# Fitting a nanobody to a helix and loop on lipoate–protein ligase A

How does a binder grip a surface where charged side chains sit among residues with hardly any side chain at all? This site on bacterial lipoate–protein ligase A mixes the helical F117, R118 and E122 with glycines and alanines that leave the backbone accessible. A loop runs from G124 to W129, with D132 and R159 adding further charges.

The target sequence is: MEPPAWRLIDTGPLDGPRNMAVDEALLRHFGQGAAPVLRLYGWEPPAFSVGRFQKADEAIDRERCRRADIPVVRRITGGGLIYHGPELTYSLVCAPRHIAGARGVKESFRALTGFLFRFYGELGLAACWAADDAAGDARLGARTPLCFAGREESDIVIRGRKIGGNAQRRLRDAIFQHGSIPLADGVGEALPFFRSVPAGLREGTTDLAALGVAGGADRLRALLARSFSAAHGVALVPSELSPAERETADRLLRERYGNDDWNFGGENG

The starting nanobody is: QVQLVESGGGLVQVGGSLRLSCVVSGSIFSLYVVGWYRQAPGKRREMVADITSLGKTHYAGSVKGRFTISRDNAKKTSYLQMNNVKPEDTGVYYCRLFSPGSYWGQGTQVTVSS

In silico complex, binder last:
């Protein structure tokens, strides 16, 4: 009768390499009998993340990023380049059994992303999947090196514009997912670092400030957690990384995410 | 499993009133935003109004002040009260639940005649 419990870990903002190291550490330590995890975080300083298999130099100008001290980190999920400016970020790790009624990859992705519909709804915003956007279905599947510039069926759209991005990696006994909720316009901050700017980038994306949502990140994080609990029927138990998880995150930072061979070279391990 | 059924459409004279209803099967109604859209002949479907689970409303500029959206979570029903209707309000009206399942109703025709 008691709702199933998830660990809630709010690390606050960390730099990009540390964020990806923590996310992977949580995944590596998730095993049989482990409680599933919802992590809330942000990015300070702002950073780019690139997809697991993406050729980063084709999307961004590495030298401009270096001169501006803009970090670039490679994540363990697929997809394209994302700029992480002012945003609220989540990640989660669970087993398929923690997802009510969903067994397949697409079903688990949509089920796990569903709390964002309640979150946006509580802010007065009517969110939908891009595939279900009444105004436009012609842009689905468009290929682009910029994740937030392209539109996929399961992207979230508000008033015809894509908001944020979500990506999932499914392993045999674990599902990892993370996503961003932009609080303010990050596209303008990112433009100087692109190799080429896709047409219509700014018109195709939005953020909470552009949608009229004001307020501090603490309030929005609390609302996001409550929306997760309500939409998924789970209890969130405040938690911290375990000593083992911290040790693994530190090692991953030293050996992978702090390393240009991984961040720009990718899957040569 | 989740179904949305609109009713209340029909013929109405310019300046008149009409009330549309949308009944939603399923407990998820109270968790999500519900909205009304309309589609005039030869036009794309456009937003008319929506209302959050806690009652906050949003209206298209063309209907603000004339239409009122409401919801009754106990009856799992949304209402669209259309007052002072105009010829440009003619179209098929659809309700929509802004949930991960993306549910639409079948539509109900509203025809405004002079």
């Amino acid at each position: 009768m008691e709702p199933p419990a998830w660990r809630l870990i709010d690390t606050g903002p960390l730099d990009g390499p540390r964020n990806m190291a923590v996310d992977e550490a949580l995944l590596r330590h998730f095993g049989q009998g482990a409680a599933p995890v919802l992590r809330l975080y942000g990015w300070e300083p702002p950073a780019f993340s690139v997809g697991r298999f993406q050729k980063a130099d084709e999307a961004i100008d590495r030298e401009r990023c270096r001169r501006a001290d803009i970090p670039v980190v490679r994540r363990i999920t697929g997809g394209g380049l994302i700029y992480h400016g002012p945003e609220l970020t989540y990640s989660l790790v669970c087993a398929p059994r923690h997802i009510a009624g969903a067994r397949g990859v697409k079903e688990s992705f949509r089920a796990l992303t569903g709390f964002l519909f309640r979150f946006y709804g509580e802010l007065g915003l009517a969110a939908c999947w891009a595939a279900d956007d009444a105004a436009g279905d012609a842009r689905l599947g468009a290929r682009t090196p910029l994740c937030f510039a392209g539109r996929e069926e399961s992207d979230i759209v508000i008033r015809g514009r894509k908001i944020g991005g979500n990506a999932q990696r499914r392993l045999r006994d674990a599902i990892f997912q993370h996503g961003s909720i932009p609080l303010a316009d990050g596209v303008g901050e990112a433009l100087p670092f692109f190799r080429s700017v896709p047409a219509g980038l700014r018109e195709g994306t939005t953020d909470l400030a552009a949608l009229g949502v004001a307020g501090g990140a603490d309030r929005l994080r609390a609302l996001l957690a409550r929306s997760f609990s309500a939409a998924h029927g789970v209890a969130l138990v405040p938690s911290e990384l375990s000593p083992a998880e911290r040790e693994t995150a530190d090692r991953l930072l030293r050996e992978r995410y702090g390393n240009d061979d991984w961040n720009f070279g990718g899957e040569n391990g | 499993q989740v179904q949305l059924v609109e009713s209340g459409g029909g013929l109405v004279q310019v300046g008149g009133s009409l009330r549309l209803s949308c009944v939603v099967s399923g407990s998820i109604f109270s968790l999500y935003v519900v909205g009304w859209y309309r589609q005039a002949p030869g036009k794309r479907r456009e937003m008319v109004a929506d209302i959050t689970s806690l009652g906050k409303t949003h209206y298209a500029g063309s209907v603000k002040g004339r239409f009122t959206i409401s919801r009754d979570n106990a009856k799992k029903t949304s209402y669209l009260q259309m007052n002072n209707v105009k010829p440009e309000d003619t179209g098929v009206y659809y309700c929509r639940l802004f949930s991960p399942g993306s549910y639409w109703g079948q539509g109900t025709q509203v025809t405004v005649s002079s």

Positions are counted sequentially along each chain, not by an antibody numbering scheme. Every structure and outcome here is a computational prediction, untested in the lab. Each variant is built from the current lead and compared with it.

## L to I at position 54, F to Q at 98, S to P at 99

In the starting nanobody, L54 rests against the target's E122, F98 covers its A126 and A127, and S99 grazes its F117. With all three replaced, computed binding goes down. The variant has no reliable placement on the target, so the loss cannot be traced to one mutation.

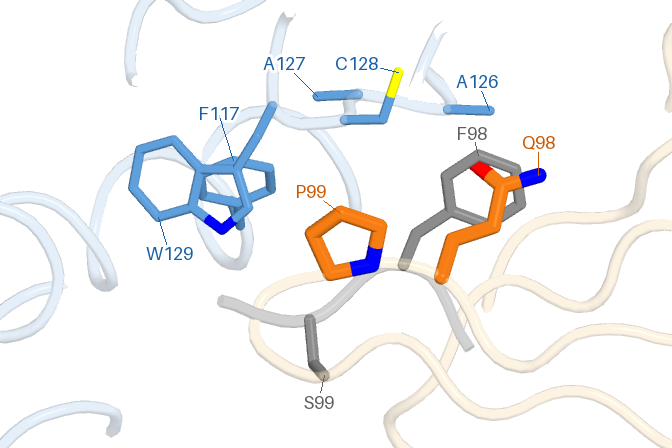
F to Q at 98 and S to P at 99 near target F117 and A126 to W129, with old side chains gray, new ones orange and target residues blue. In every panel, a dashed line is a polar contact in that particular model; the text goes by what most predictions agree on, which may be fewer bonds.

## L to I at position 31

L31, in CDR1, hydrogen-bonds through its backbone to the target's R118. Swapping it for its isomer puts the variant far ahead in the prediction, and it becomes the current lead.

The nanobody shifts, and I31 lies against both R118 and E122. Binder V33 gains contact with target L125, L54 reaches target G124, and S53 hydrogen-bonds to the backbone of target G121. Isoleucine branches closer to the backbone than leucine, which may fit the carbon stems of the two charged residues better and reseat the neighboring loops.

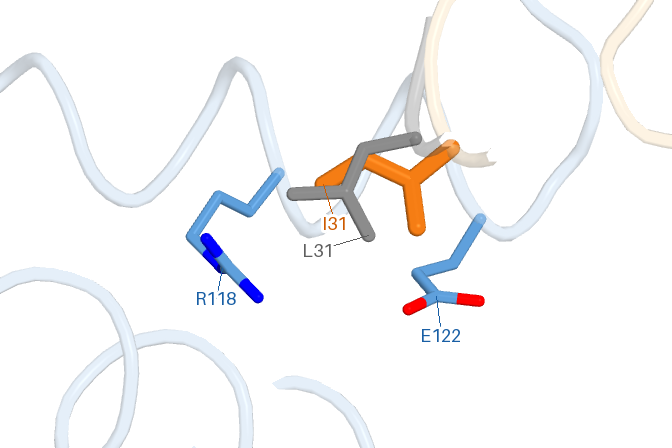
L to I at 31 beside target R118 and E122, with the old binder laid onto the new pose.

## S to R at position 99

S99, in CDR3, only brushes the target's F117 and A127. Arginine here is predicted to be very damaging, and no dependable pose emerges. A long, charged side chain may simply lack room.

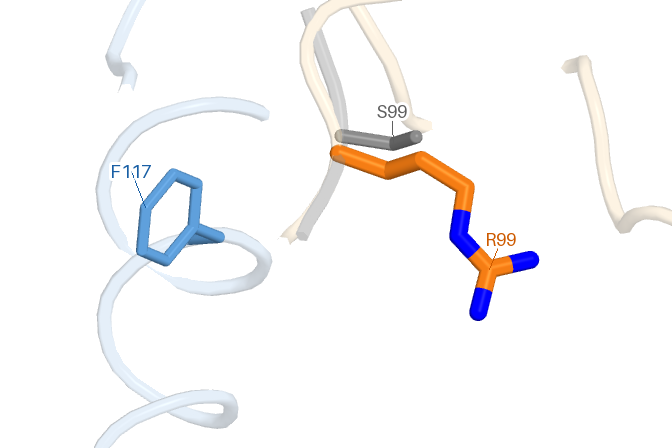
S to R at 99 near target F117.

## K to R at position 56, H to Y at 58, S to T at 99

K56 has no lasting contact with the target, H58 touches and hydrogen-bonds to its R159, and S99 skims its F117 and A127. Computed binding goes up, and all three mutations enter the current lead.

R56 still makes no lasting contact, T99 grazes F117, and Y58 lies against R159 without the hydrogen bond. An aromatic ring can pair well with arginine's flat, charged end, but no variant separates the three contributions.

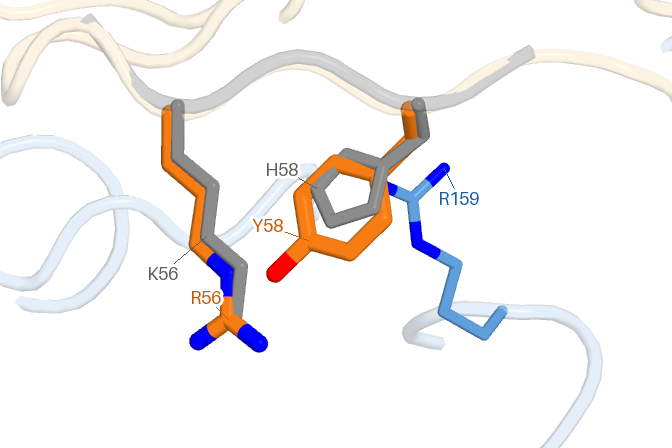
H to Y at 58 and K to R at 56, with target R159.

## V to A at position 33

V33 sits against the target's L125 and A126. Trimming it to alanine is expected to help, and the mutation is kept. A33 retains only the A126 contact. Fewer contacts need not mean a poorer fit: the smaller side chain may let the nanobody settle more comfortably against this loop.

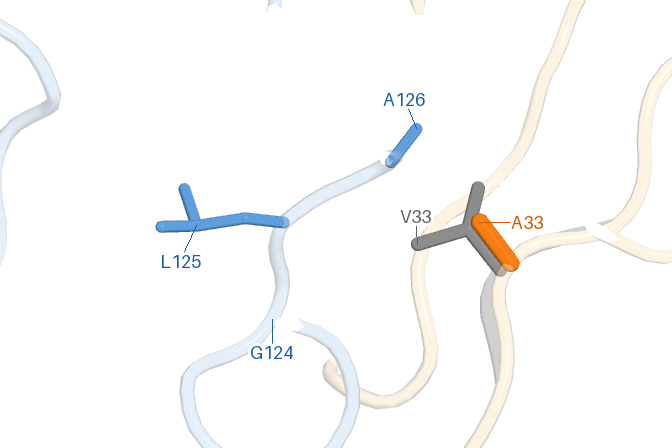
V to A at 33 beside target G124, L125 and A126.

## I to N at position 31

I31 bridges the target's R118 and E122. With asparagine, computed binding drops sharply. N31 makes only glancing contact with those two and G121, suggesting that a short polar group cannot replace a snug hydrocarbon, even between charged neighbors.

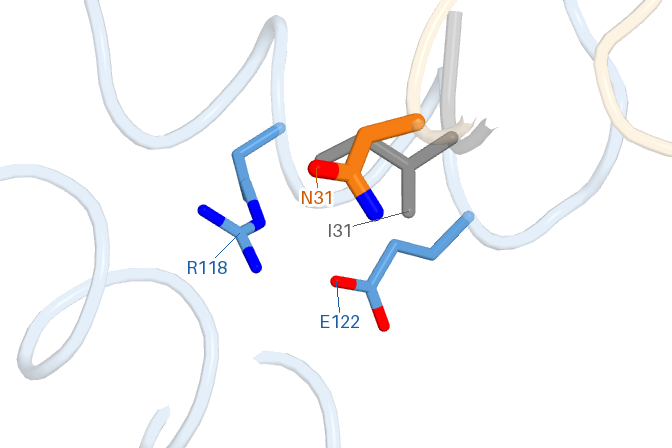
I to N at 31 beside target R118 and E122.

## I to L at position 31, Y to F at 58, T to D at 99

I31 contacts target R118 and E122, Y58 meets target R159, and T99 lightly touches target F117. This combination comes out behind in the prediction.

Each replacement keeps the same partners, but binder Y32 loses target R118 and L54 loses target L123. The result agrees with the earlier preference for isoleucine at 31, though the missing hydroxyl or added charge could also matter.

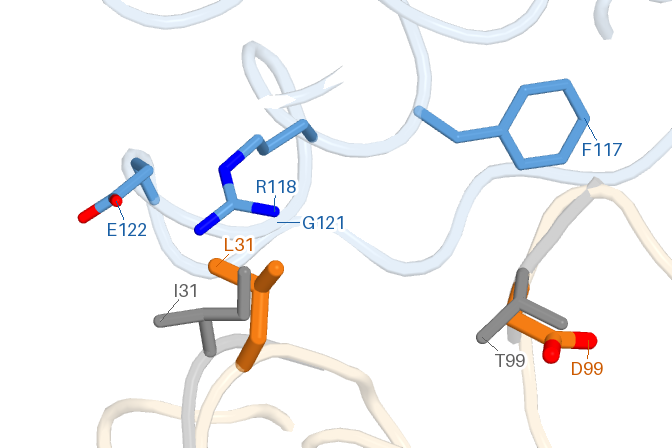
I to L at 31 and T to D at 99, with target F117, R118, G121 and E122.

## Y to V at position 32

The ring of Y32 leans on the target's F117 and R118. Valine is expected to hurt badly. V32 holds no consistent contact, and neighboring I31 loses target E122. Valine probably lacks the reach and flat face needed to engage the helix.

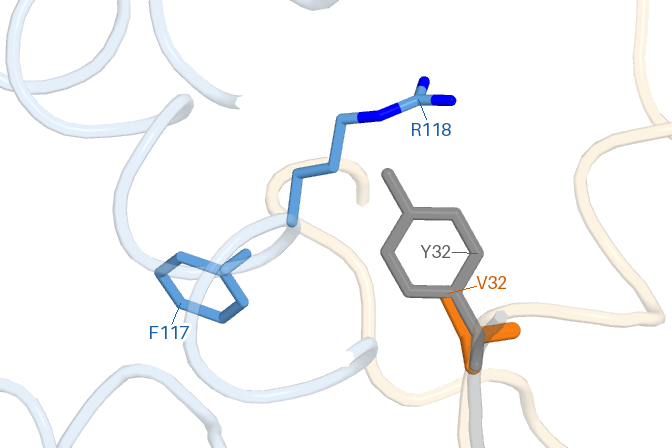
Y to V at 32 near target F117 and R118.

## D to E at position 50, T to L at 52, F to Y at 98

D50 forms a salt bridge with target R159, T52 rests on target G124, and F98 spans target A126, A127 and C128. Together, the mutations bring computed binding down.

E50 keeps the salt bridge and L52 keeps G124, but Y98 retains only A126, and binder L54 loses target L123. All three side chains grow, so crowding is plausible, with no single culprit established.

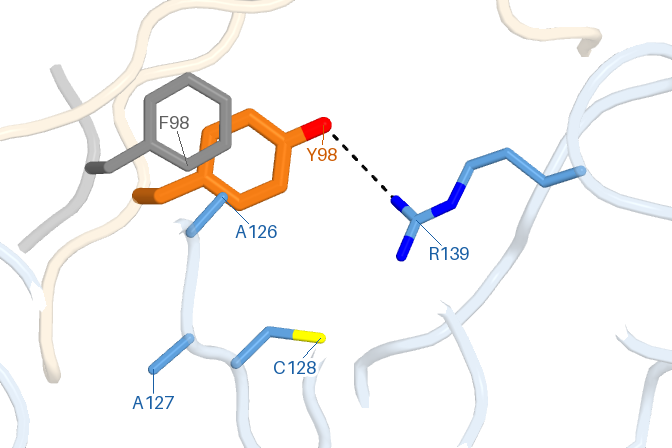
F to Y at 98, with target A126, A127, C128 and R139.

## A to P at position 33

A33 touches the target's A126. Proline lands far behind in the prediction. P33 still meets A126, while binder L54 loses target L123, changes that hardly explain so large a drop. Proline's rigid ring and missing backbone NH may distort the end of CDR1.

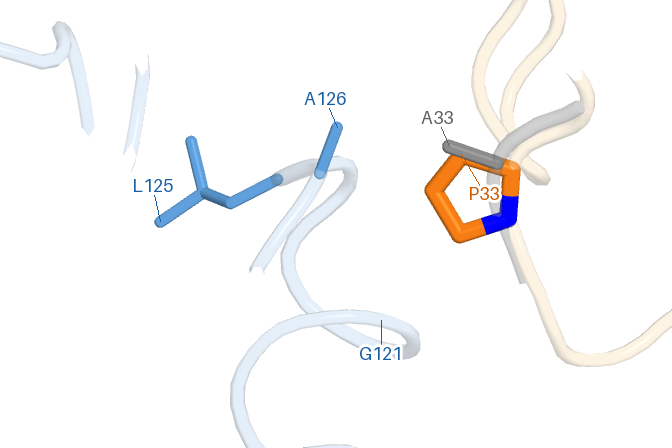
A to P at 33 beside target G121, L125 and A126.

## L to Y at position 54

L54, in CDR2, nestles against the target's L123 and G124. Tyrosine is predicted to be strongly damaging. Y54 keeps both partners, adds E122 and hydrogen-bonds to that residue's backbone. These richer contacts do not account for the result, though the bulky ring might strain the fit.

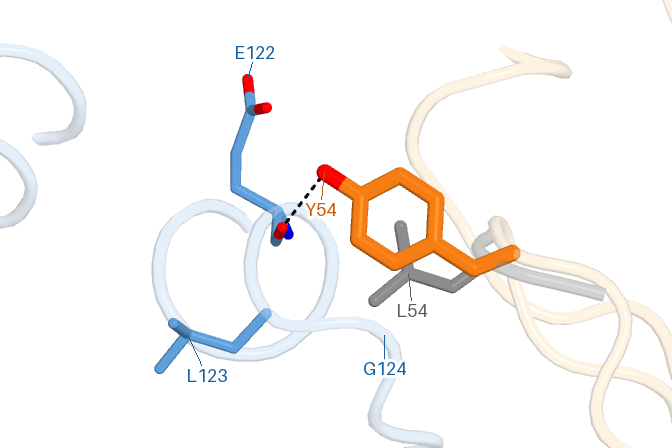
L to Y at 54 beside target E122, L123 and G124.

## R to K at position 96

R96 sits at the fringe of the target's C128 and D132. Lysine is predicted to be tolerated, with no clear gain, so the lead keeps arginine. K96 makes the same faint contacts, presumably because it too is long and positively charged.

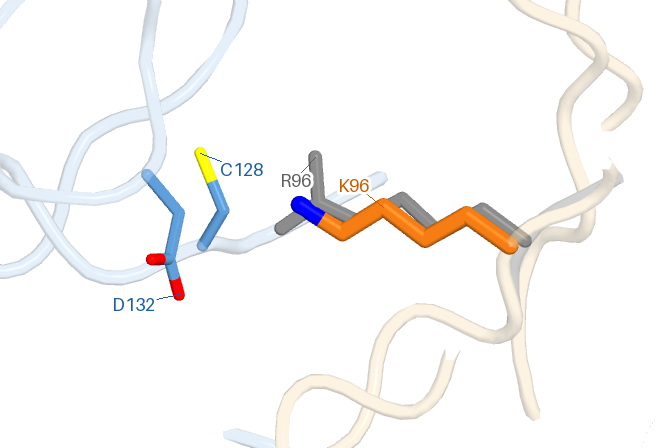
R to K at 96 near target C128 and D132.

## Y to Q at position 32, D to Q at 50, Y to Q at 58

Y32 contacts target F117 and R118, while D50 and Y58 both engage target R159. With three glutamines, computed binding falls steeply.

Q32 lets go of the target, Q50 trades the salt bridge for a faint touch on A126, and Q58 only skims R159. Binder I31 also loses target E122. Neutral amides seem poor substitutes for two rings and a charge, although their individual costs are unknown.

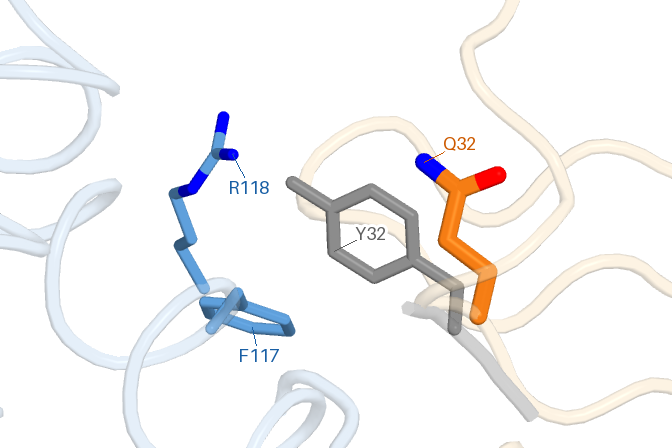
Y to Q at 32 near target F117 and R118.

## P to H at position 100

P100 lies against target G114 and F117, and its backbone hydrogen-bonds to target W129. Histidine comes out about level in the prediction, and proline stays.

H100 preserves these interactions and adds contact with W129, while binder Y32 loses target F117 and L54 loses target L123. Gains and losses may cancel, and the backbone bond does not require proline.

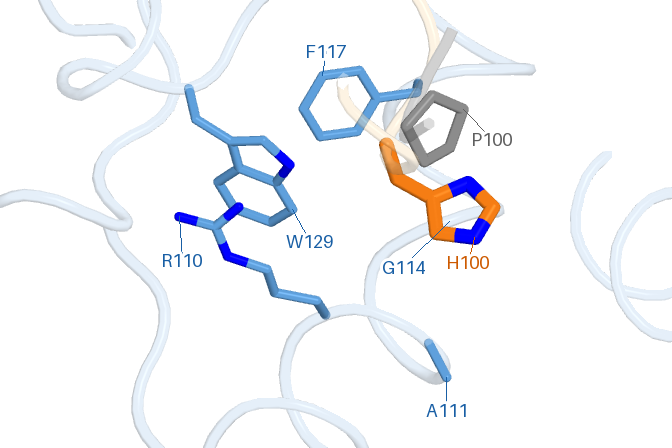
P to H at 100, with target R110, A111, G114, F117 and W129.

## I to L at position 28, Y to D at 32, S to I at 102

I28 grazes target R118, Y32 lies along target F117 and R118, and S102 hydrogen-bonds to target D132. The trio is expected to hurt severely, and its position on the target is uncertain. Removing Y32's ring is a likely contributor, given the valine result, but isoleucine at 102 also removes a hydrogen-bonding hydroxyl.

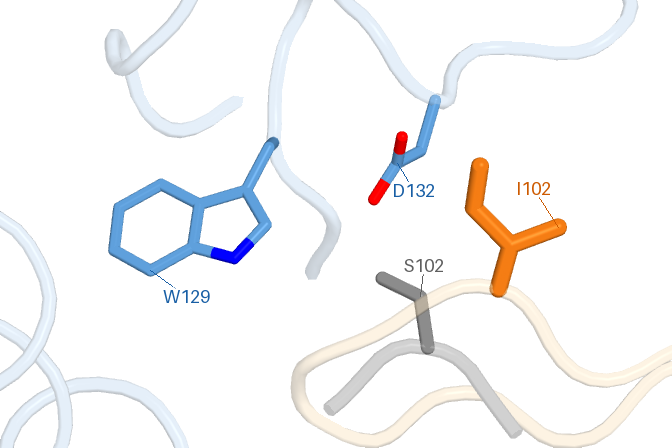
S to I at 102 near target W129 and D132.

## R to N at position 96

R96 makes only light contact with the target's C128 and D132. Asparagine sends computed binding down a long way. N96 has no persistent target contact, and binder I31 loses target E122. Since lysine is tolerated, length or positive charge probably matters here, perhaps by attracting D132 or supporting the nanobody's own loops.

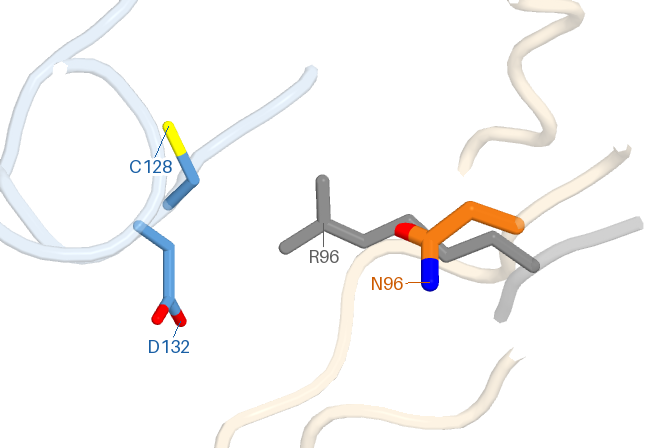
R to N at 96 near target C128 and D132.

## F to V at position 98

F98 stretches across the target's A126, A127 and C128. Valine is predicted to be highly damaging, leaving no trustworthy bound arrangement. Phenylalanine's broad face probably covers these small residues in a way that valine cannot.

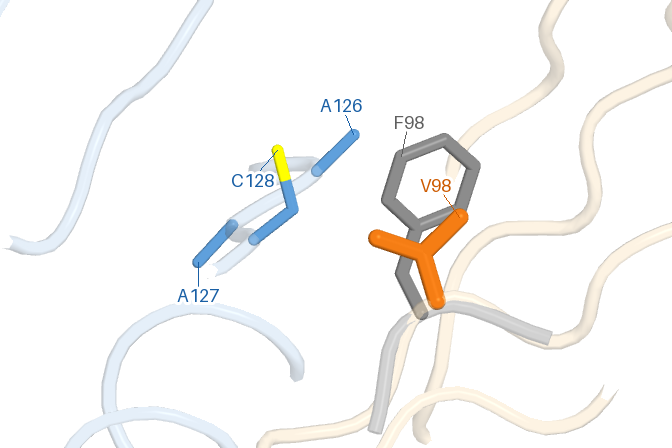
F to V at 98 near target A126, A127 and C128, with the variant laid onto the earlier design's pose.

## What this target wants from a binder

The best design carries I31, A33, R56, Y58 and T99 in place of the original residues. It comes out far ahead of the start in the prediction, with a confidently modelled interface.

Its sequence is: QVQLVESGGGLVQVGGSLRLSCVVSGSIFSIYAVGWYRQAPGKRREMVADITSLGRTYYAGSVKGRFTISRDNAKKTSYLQMNNVKPEDTGVYYCRLFTPGSYWGQGTQVTVSS

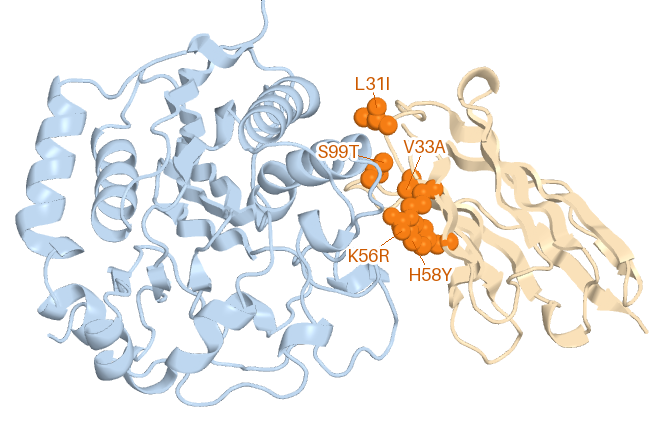
The final complex, with the target pale blue, the binder pale orange and side chains that differ from the start as orange spheres.

Against the target's helix, the predictions favor isoleucine at binder position 31 for R118 and E122, and an aromatic ring at 32 for F117 and R118. Along the target's loop, they favor a small alanine at 33, leucine at 54 and a broad phenylalanine at 98. Position 96 prefers a long, positive side chain, while 100 accepts proline or histidine, both keeping the backbone bond to target W129.

The modelled interface also pairs binder D50 and Y58 with target R159, sets T52 on target G124, and hydrogen-bonds S53 and S102 to target G121 and D132. None of these binder positions is tested alone, so their requirements are less certain.

The predictions argue against asparagine at 31 or 96, valine in place of the rings at 32 or 98, proline at 33, tyrosine at 54 and arginine at 99. Overall, they favor side chains shaped to their patch of the target over ones that simply touch more of it.